# Side-chain substitutions in a nanobody against a Chlorobiaceae DUF4136 protein

The nanobody covers a stretch of β-strands and adjoining loops on a DUF4136 domain-containing protein from Chlorobiaceae. This surface mixes aliphatic and aromatic side chains with a few charged ones. All structures and binding effects described here are predicted from computer models, not measured.

Target sequence: MPGGWTTFRSLSDSDQAVFREATSQLLGVKYEPLLVRTQVVAGMNYEYYCLAKVVAPKSTWYPVLVQIFKPLQGKAVVKQIIR

Starting nanobody: QVQLVESGGGLVQAGGSLRLSCAASGRLSGTYIVGWFRQAPGKEREIVGAILWSSDIVYYADSVRGRVTISRDYAQNTVYLQMNSLKPEDTAVYYCAADEIRKSSGLDSPDGLGYWGQGTQVTVSS

Predicted complex (target, then binder):
């Protein structure tokens, strides 16, 4: 059973590293993670509140939630991006 | 719903300081984030920083880190942007915007963040 989610907080260096690891292959959108919260599982679930911007002229910033799972062993992966 | 009004802009010499205000009408509960953005003529709007309304958690863009401070006043329902060591490249229209953080869906606004002010001009002379 998953634990509870924390409240949102600023990103630590490790939170930044997990975000970059999971999102490094995403192209066409610039993501700025502003806040993060976590949930202990077998590994860790992360939810980042981000501002996103399509890399295109006249695009605007919009918020998304980026959900990432970091397993105990292995690479962090994006589970869902919620607009 | 929330309405936002920026104020405090003006003309200032390089090296000077300004404090901008973002007064909100309507409730900013603990799930709101308020961001500051700026747009110079002919350039894209860029984030300056943001504050989570319910706490002291702030985000600052790299371009302004160390030169700006964001704070809020619960009683006046207002967010502030303190800018120091101003440079001519800081000349822009400054906007505040607010978003209610939700676990399921993001914003419903077609313009991105849910609520935007009309902006306040900051002009930094050399």
């Amino acid at each position: 059973m998953p634990g509870g989610w924390t409240t949102f907080r600023s990103l630590s260096d490790s939170d930044q590293a997990v975000f970059r690891e999971a999102t490094s292959q995403l192209l066409g959108v610039k993501y700025e993670p502003l806040l993060v919260r976590t949930q202990v599982v077998a590994g860790m679930n992360y939810e980042y509140y981000c501002l996103a911007k399509v890399v295109a002229p006249k695009s605007t910033w919009y918020p998304v939630l980026v959900q990432i799972f970091k397993p105990l062993q292995g690479k962090a992966v994006v589970k869902q991006i919620i607009r | 719903q929330v309405q936002l009004v920026e104020s405090g802009g003006g003309l200032v010499q390089a090296g000077g300081s300004l404090r901008l205000s973002c007064a909100a009408s309507g409730r900013l509960s603990g799930t709101y984030i308020v961001g500051w953005f700026r747009q110079a003529p002919g350039k894209e709007r860029e984030i300056v920083g943001a504050i989570l309304w319910s706490s002291d958690i702030v985000y600052y863009a790299d371009s302004v880190r160390g030169r700006v401070t964001i704070s809020r006043d619960y009683a006046q329902n207002t967010v502030y942007l303190q800018m120091n060591s101003l440079k001519p490249e800081d000349t822009a229209v400054y906007y505040c915007a607010a978003d209610e953080i939700r676990k399921s869906s993001g914003l419903d606004s077609p313009d991105g963040l849910g609520y935007w002010g009309q902006g306040t001009q900051v002009t930094v002379s050399s």

Numbering runs sequentially along each chain and follows no antibody scheme. Substitutions are always in the binder. Each mutant is built on and compared with the reference, the best design up to that point, which is initially the starting nanobody.

## CDR2 and CDR3 along the target strands

In Y59A/G112Y/L113M, the original Tyr59 hydrogen-bonds to target Glu32 and packs against target Leu34, Gly112 has no stable partner, and Leu113 grazes target Pro63. For binding, the combination is predicted to be harmful. The mutant cannot be placed reliably, so its contacts are unknown, although alanine lacks both the ring and the hydroxyl of tyrosine.

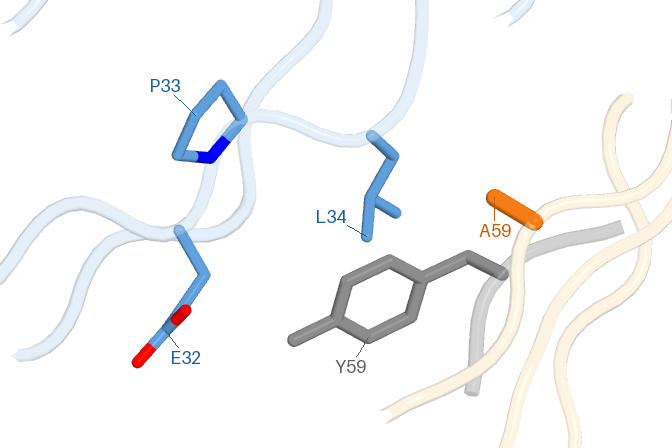
Y59A beside target Glu32, Pro33 and Leu34, with the old side chain gray, the new one orange and target residues blue. Here and below, any dashes link polar atoms that lie close in one sampled model; a bond that most other predictions lack is treated as absent in the text.

D99K/I101L/L107F alters CDR3. Asp99 hydrogen-bonds to target Tyr49 and rests against it and Pro63, Ile101 contacts target Phe8 and Tyr49, and Leu107 lies on target Pro63. The predicted consequence is weakened binding. No dependable pose emerges, and the charge reversal cannot be separated from the other changes.

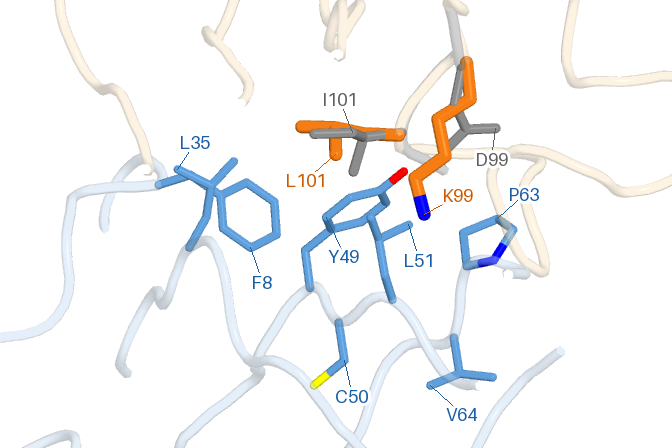
D99K and I101L, overlaid on the reference pose, near target Phe8, Tyr49 and Pro63.

D99P changes only the aspartate that meets target Tyr49 and Pro63. This mutant's affinity is estimated to be lower than that of the reference. Its placement is uncertain, but proline cannot make the side-chain hydrogen bond and may also distort the base of CDR3.

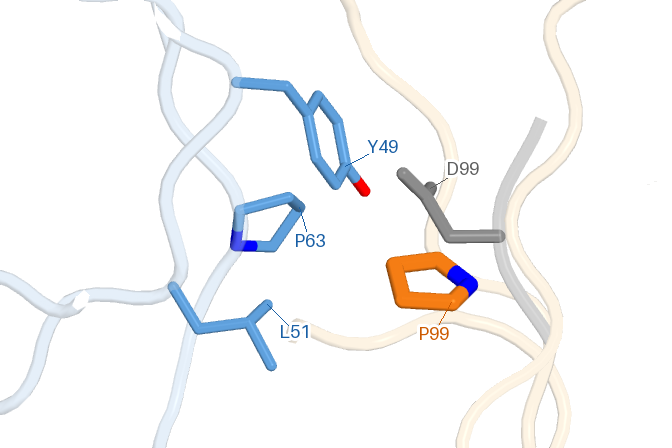
D99P with target Tyr49, Leu51 and Pro63.

I57L/Y59R/S105E replaces Ile57, which lies against target Arg9, Ser10 and Leu35, along with Tyr59 at target Glu32 and Leu34, and Ser105, which brushes target Arg83. The modeled complex suggests looser binding. The new charges look complementary to Glu32 and Arg83, but there is no trustworthy pose to show either pairing.

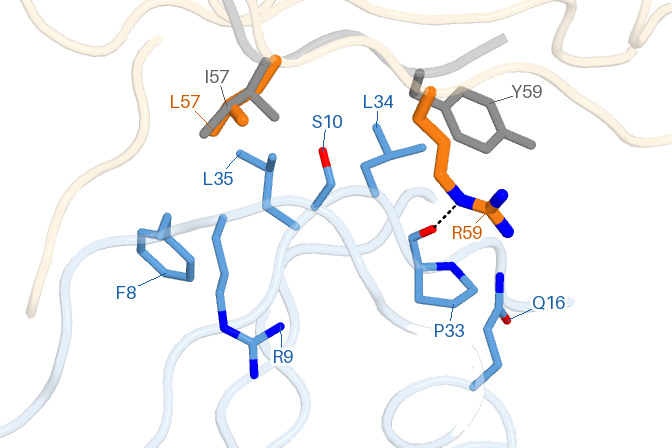
I57L and Y59R near target Arg9, Ser10, Leu34 and Leu35.

G106L adds a side chain where glycine only skims target Arg83. For binding, it is predicted to be about inconsequential, and the reference is kept. Leu106 finds no lasting partner. Binder Arg102 gains a salt bridge to target Glu47 and packing on Leu65, perhaps offset by its approach to the like-charged target Arg37.

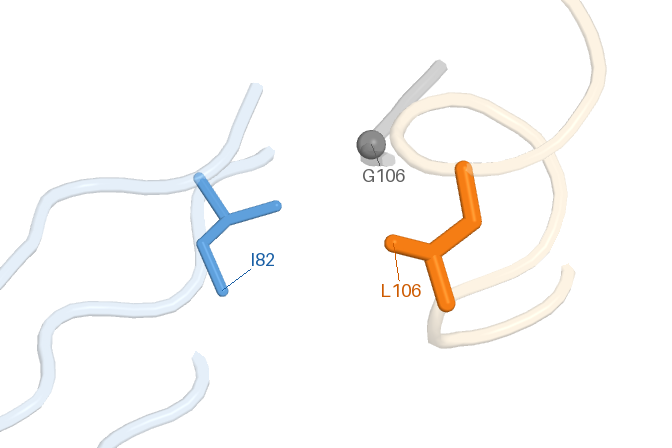
G106L near target Ile82, with the old binder overlaid on the new pose.

Y59L/G106Q/L113V changes Tyr59, the partner of target Glu32 and Leu34, and two residues in marginal contact, Gly106 with target Arg83 and Leu113 with target Pro63. The expected consequence is greatly weakened binding. The pose is unresolved, and the loss of tyrosine is a plausible but unisolated cause.

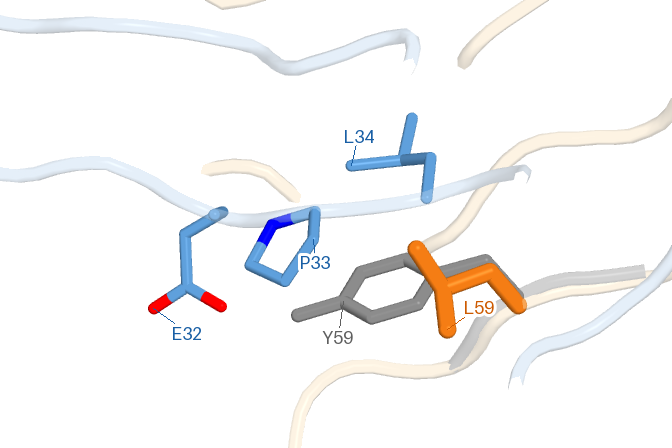
Y59L, overlaid on the reference pose, with target Glu32, Pro33 and Leu34.

V58T gives a hydroxyl to a CDR2 position that just reaches target Ser10. Affinity is estimated to be higher, and this mutant becomes the reference. Thr58 remains peripheral. Binder Arg102 acquires the same contacts as in G106L, which brought no gain, so the contacts do not explain the improvement.

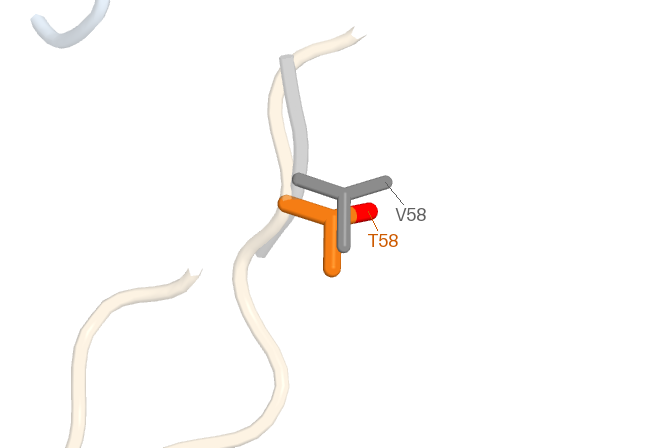
V58T, with no target residue close enough to be drawn.

## The CDR loops around target Tyr49, Leu51 and Pro63

In Y32G/I57V/D99F, Tyr32 has no consistent contact, Ile57 touches target Arg9 and Leu35, and Asp99 holds target Tyr49 and Pro63. The modeled complex suggests tighter binding, and all three substitutions are carried forward. The pose shifts: Phe99 packs on target Leu51, Trp61 and Pro63, binder Val57 and Leu52 reach target Phe8, and binder Thr31 forms a backbone hydrogen bond to target Tyr49, which Gly32 grazes. Binder Ile101 moves from target Phe8 to Pro63, and some contacts with target Leu35 and Leu51 lapse. A ring probably suits this nonpolar patch better than a carboxylate, though the three effects are not separated.

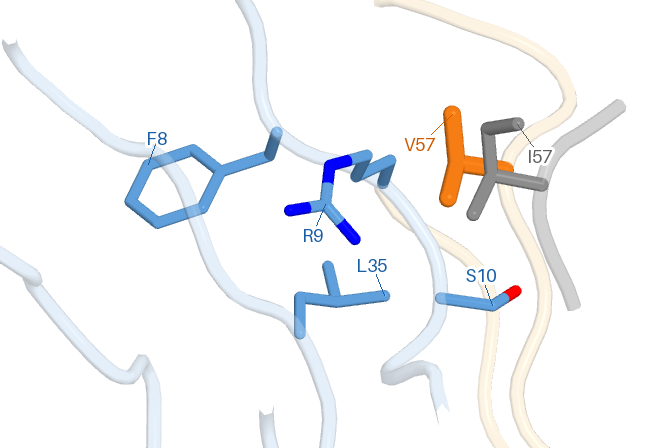
I57V with target Phe8, Arg9, Ser10 and Leu35.

S105G/D111S/L113Y involves Ser105, at the fringe of target Arg83, Asp111, which has no regular partner, and Leu113, now against target Thr60. For binding, the set is predicted to be very harmful. No reliable complex is obtained. Tyrosine may be too bulky beside Thr60, or the other changes may unsettle the loop.

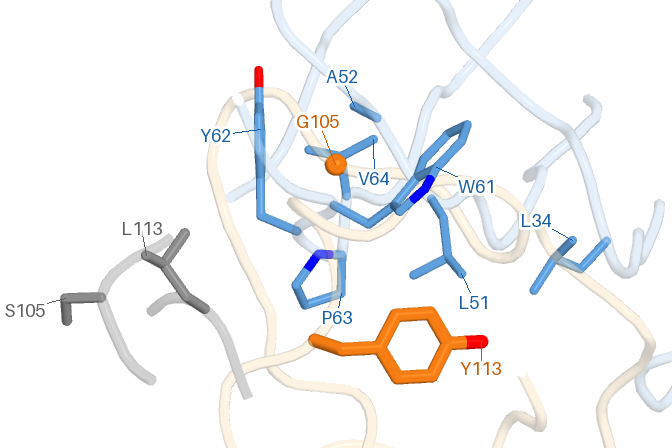
L113Y and S105G, overlaid on the reference pose, near target Trp61, Tyr62 and Pro63.

I33L/F99S/L107Y exchanges Ile33 on target Tyr49, Phe99 on target Leu51, Trp61 and Pro63, and Leu107, which is now free of the target. The computed consequence is much weaker binding. Leu33 keeps its contact and Tyr107 makes none, while Ser99 retains only Pro63. Binder Ile47 picks up target Leu51, but this apparently cannot make up for the missing ring.

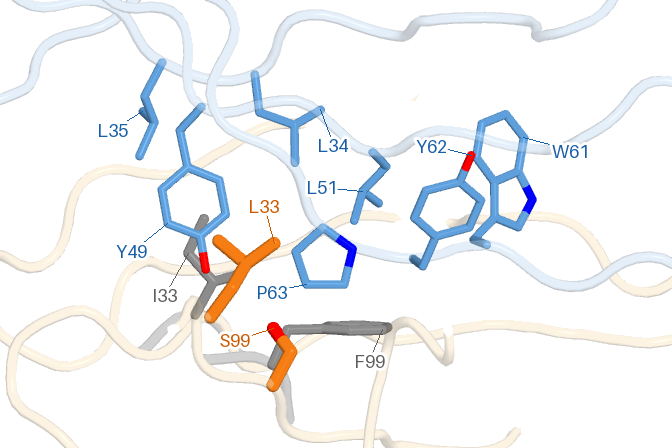
F99S and I33L near target Tyr49, Leu51, Trp61 and Pro63.

A50H/L107M/G112I replaces Ala50, which grazes target Leu34, the unengaged Leu107, and Gly112, which skims target Tyr62 and Pro63. Affinity is estimated to be far below that of the reference. His50 packs on target Leu34 and Leu51, binder Ile47 moves from target Leu34 to Glu32 and Trp61, and the new CDR3 side chains add little. Extra bulk may disturb the fit even as it creates contacts.

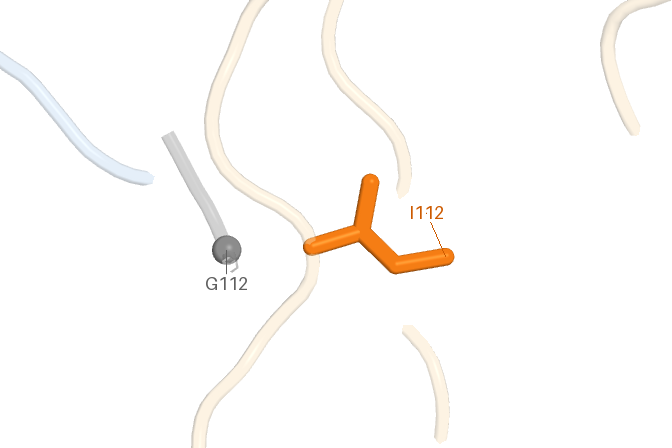
G112I, with no target residue within drawing range.

## The rim near target Leu65, Glu32 and Thr60

In S54G/E100F/K103I, neither Ser54 nor Lys103 has a stable contact, and Glu100 lightly touches target Tyr49 and Pro63. The modeled complex suggests tighter binding, making this mutant the reference. Ile103 packs on target Leu65, Phe100 only brushes Pro63, and Gly54 stays clear. Replacing charges with nonpolar groups beside a hydrophobic surface may help, but no substitution is tested alone.

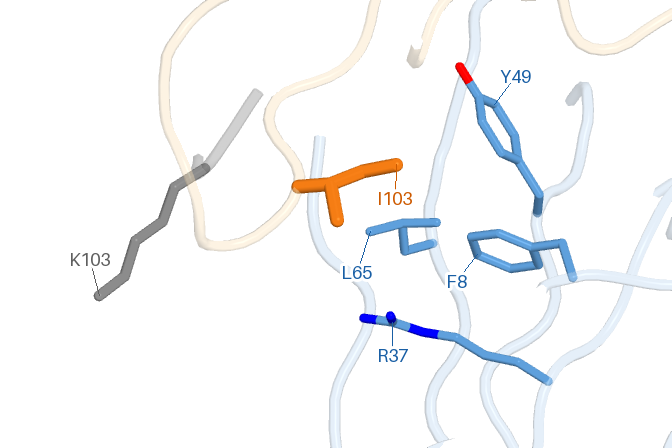
K103I near target Phe8, Arg37, Tyr49 and Leu65, with the old binder overlaid on the new pose.

Y59R/F100N/R102K alters Tyr59, still at target Glu32 and Leu34, Phe100 at the edge of target Pro63, and Arg102, which now lacks a steady partner. For binding, it is predicted to be strongly harmful. Arg59 keeps Leu34 but hydrogen-bonds to the backbone of target Pro33 instead of pairing with Glu32. Binder Thr58 gains a backbone hydrogen bond to target Ser10, while binder Leu52 and Val57 lose target Phe8. The new polar contacts seem a poor exchange for that packing.

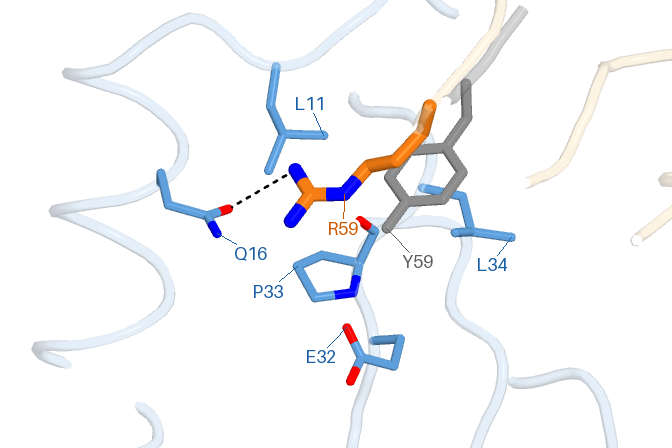
Y59R with target Glu32, Pro33 and Leu34.

T31D/D108S/L113S changes Thr31, which has a backbone hydrogen bond to target Tyr49, and Asp108 and Leu113, neither steadily engaged in this reference. The predicted consequence is strengthened binding, and the mutant is adopted. Asp31 preserves the hydrogen bond, Ser108 stays free and Ser113 settles on target Thr60, although binder Tyr59 stops packing on target Glu32. A small residue may fit better beside Thr60, but its share of the gain is unknown.

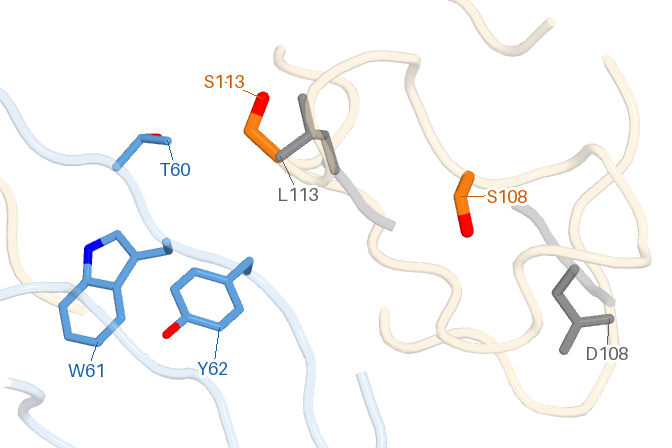
L113S and D108S near target Thr60, Trp61 and Tyr62.

## The patch around target Trp61 and its borders

A50V/Y59L/F99M replaces Ala50 and Tyr59, which respectively graze and pack on target Leu34, and Phe99 on target Leu51, Trp61 and Pro63. Affinity is estimated to be much lower than that of the reference. Leu59 keeps Leu34, while Met99 gives up Leu51, which binder Val50, Ile33 and Phe37 now touch. Binder Leu52 and Val57 again lose target Phe8. Hydrophobic character alone appears insufficient, and the shape of the rings may matter.

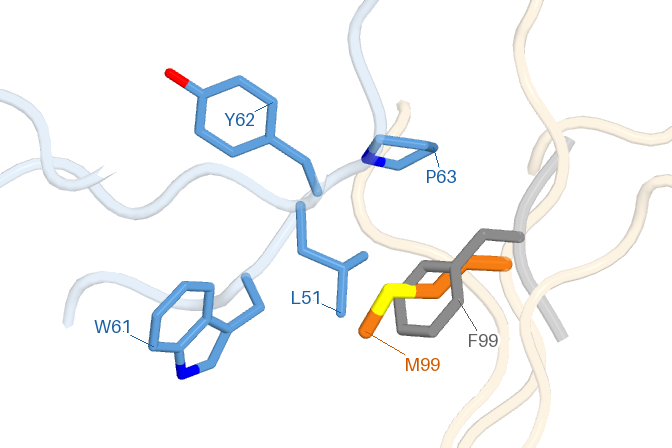
F99M with target Leu51, Trp61, Tyr62 and Pro63.

In L28I/G106T/G112A, Leu28 and Gly106 have no steady contacts, and Gly112 skims target Trp61, Tyr62, Pro63 and Arg83. The modeled complex suggests looser binding. None of the new side chains engages the target, and binder Ser113 leaves target Thr60. Glycine at 112 may permit a close approach that even alanine hinders.

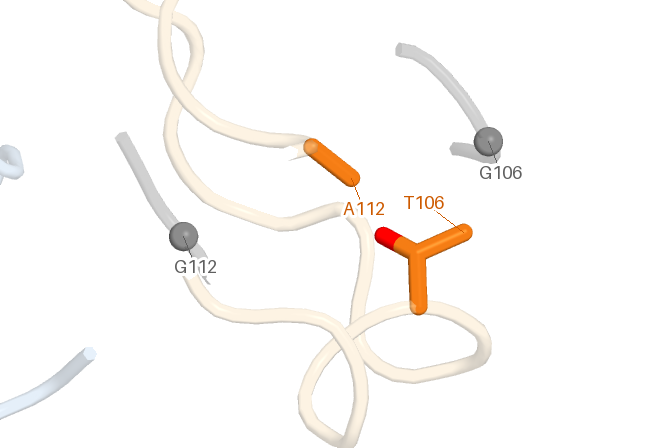
G112A and G106T, with the old binder overlaid on the new pose and no target residue near enough to draw.

F99V/I103E/S113Y changes Phe99 on target Leu51, Trp61 and Pro63, Ser113 on target Thr60, and Ile103, which no longer holds a stable contact. For binding, the combination is predicted to be severely harmful. The mutant has no well-defined pose. The result fits the earlier losses with a smaller residue replacing Phe99 and with tyrosine at 113, without distinguishing between them.

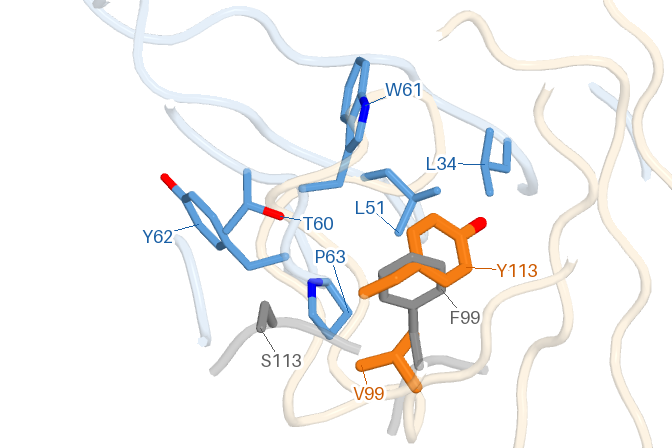
F99V and S113Y, overlaid on the reference pose, near target Leu51, Thr60, Trp61 and Pro63.

I33V/F99W/G112L shortens Ile33 on target Tyr49 and enlarges both Phe99, on target Leu51, Trp61 and Pro63, and Gly112 at the border of that patch. The expected consequence is sharply weakened binding. The pose shifts, leaving Trp99 with only Leu51 and Leu112 on Pro63. Binder Val33, Asp31 and Leu52 all lose their hold on target Tyr49, and Leu52 also leaves target Phe8. The larger side chains may push the binder out of register.

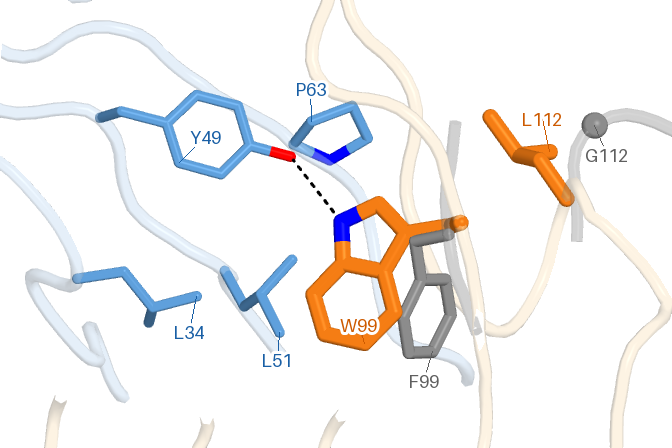
F99W and G112L near target Tyr49, Leu51 and Pro63, with the old binder overlaid on the new pose.

G32S/V57M/F100Y enlarges Gly32, which grazes target Tyr49, Val57 on target Phe8, Arg9 and Leu35, and Phe100, which brushes target Pro63. Affinity is estimated to be far lower than that of the reference. Met57 keeps the same partners, Ser32 has none and Tyr100 just reaches Tyr49. Binder Leu52 loses target Phe8 and Tyr49, and binder Ile47 slips off target Leu34, so added bulk may be displacing neighboring residues.

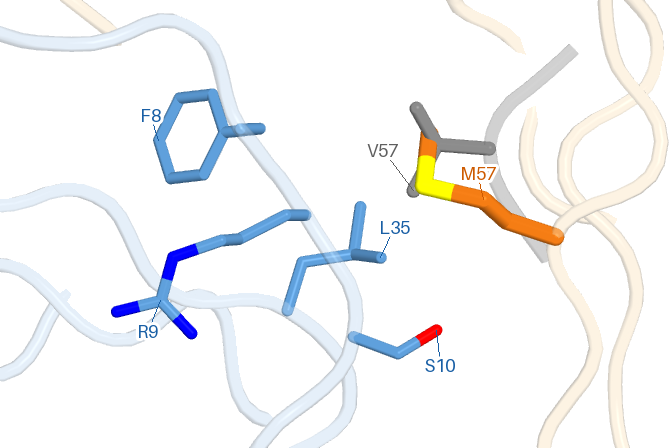
V57M with target Phe8, Arg9, Ser10 and Leu35.

## The resulting interface

The best design overall is the reference established by T31D/D108S/L113S, which also carries V58T, Y32G/I57V/D99F and S54G/E100F/K103I. It is predicted to bind far better than the starting nanobody, and its interface is modeled with confidence.

Final nanobody: QVQLVESGGGLVQAGGSLRLSCAASGRLSGDGIVGWFRQAPGKEREIVGAILWGSDVTYYADSVRGRVTISRDYAQNTVYLQMNSLKPEDTAVYYCAAFFIRISSGLSSPDGSGYWGQGTQVTVSS

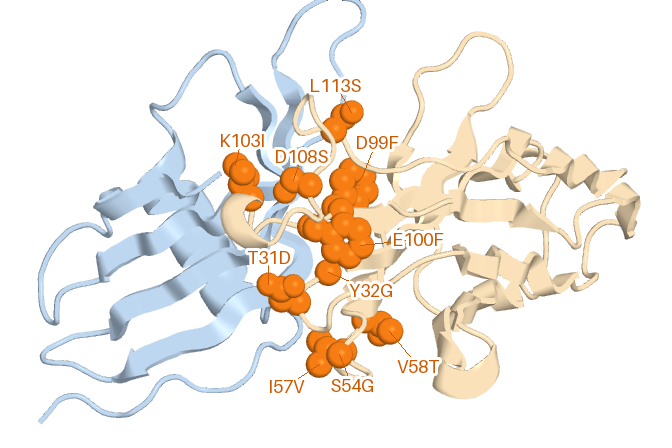
The final complex, with the target pale blue, the binder pale orange and side chains that differ from the start as orange spheres.

The predictions favor a largely nonpolar binding surface with closely matched side-chain sizes. Binder Phe99 covers target Leu51, Trp61 and Pro63, supported by framework Phe37 and Trp116 on Trp61 and by binder Ile101 along target Pro63, Val64 and Leu65. In CDR2, the aliphatic Leu52 and compact Val57 cover target Phe8 and Leu35. Target Leu34 takes binder Tyr59 and Ile47, while target Tyr49 takes binder Ile33, Leu52 and a backbone hydrogen bond from Asp31. Small residues are favored at binder positions 32, 50, 112 and 113, the last against target Thr60.

The predictions disfavor replacing Phe99 with either smaller or larger side chains, replacing Tyr59, adding bulk at Ala50 or Gly112, and placing tyrosine at 113. They also disfavor changes that pull CDR2 off target Phe8, even when new hydrogen bonds appear. Most of these preferences come from combined substitutions, so they are firmer for the surface as a whole than for any single position.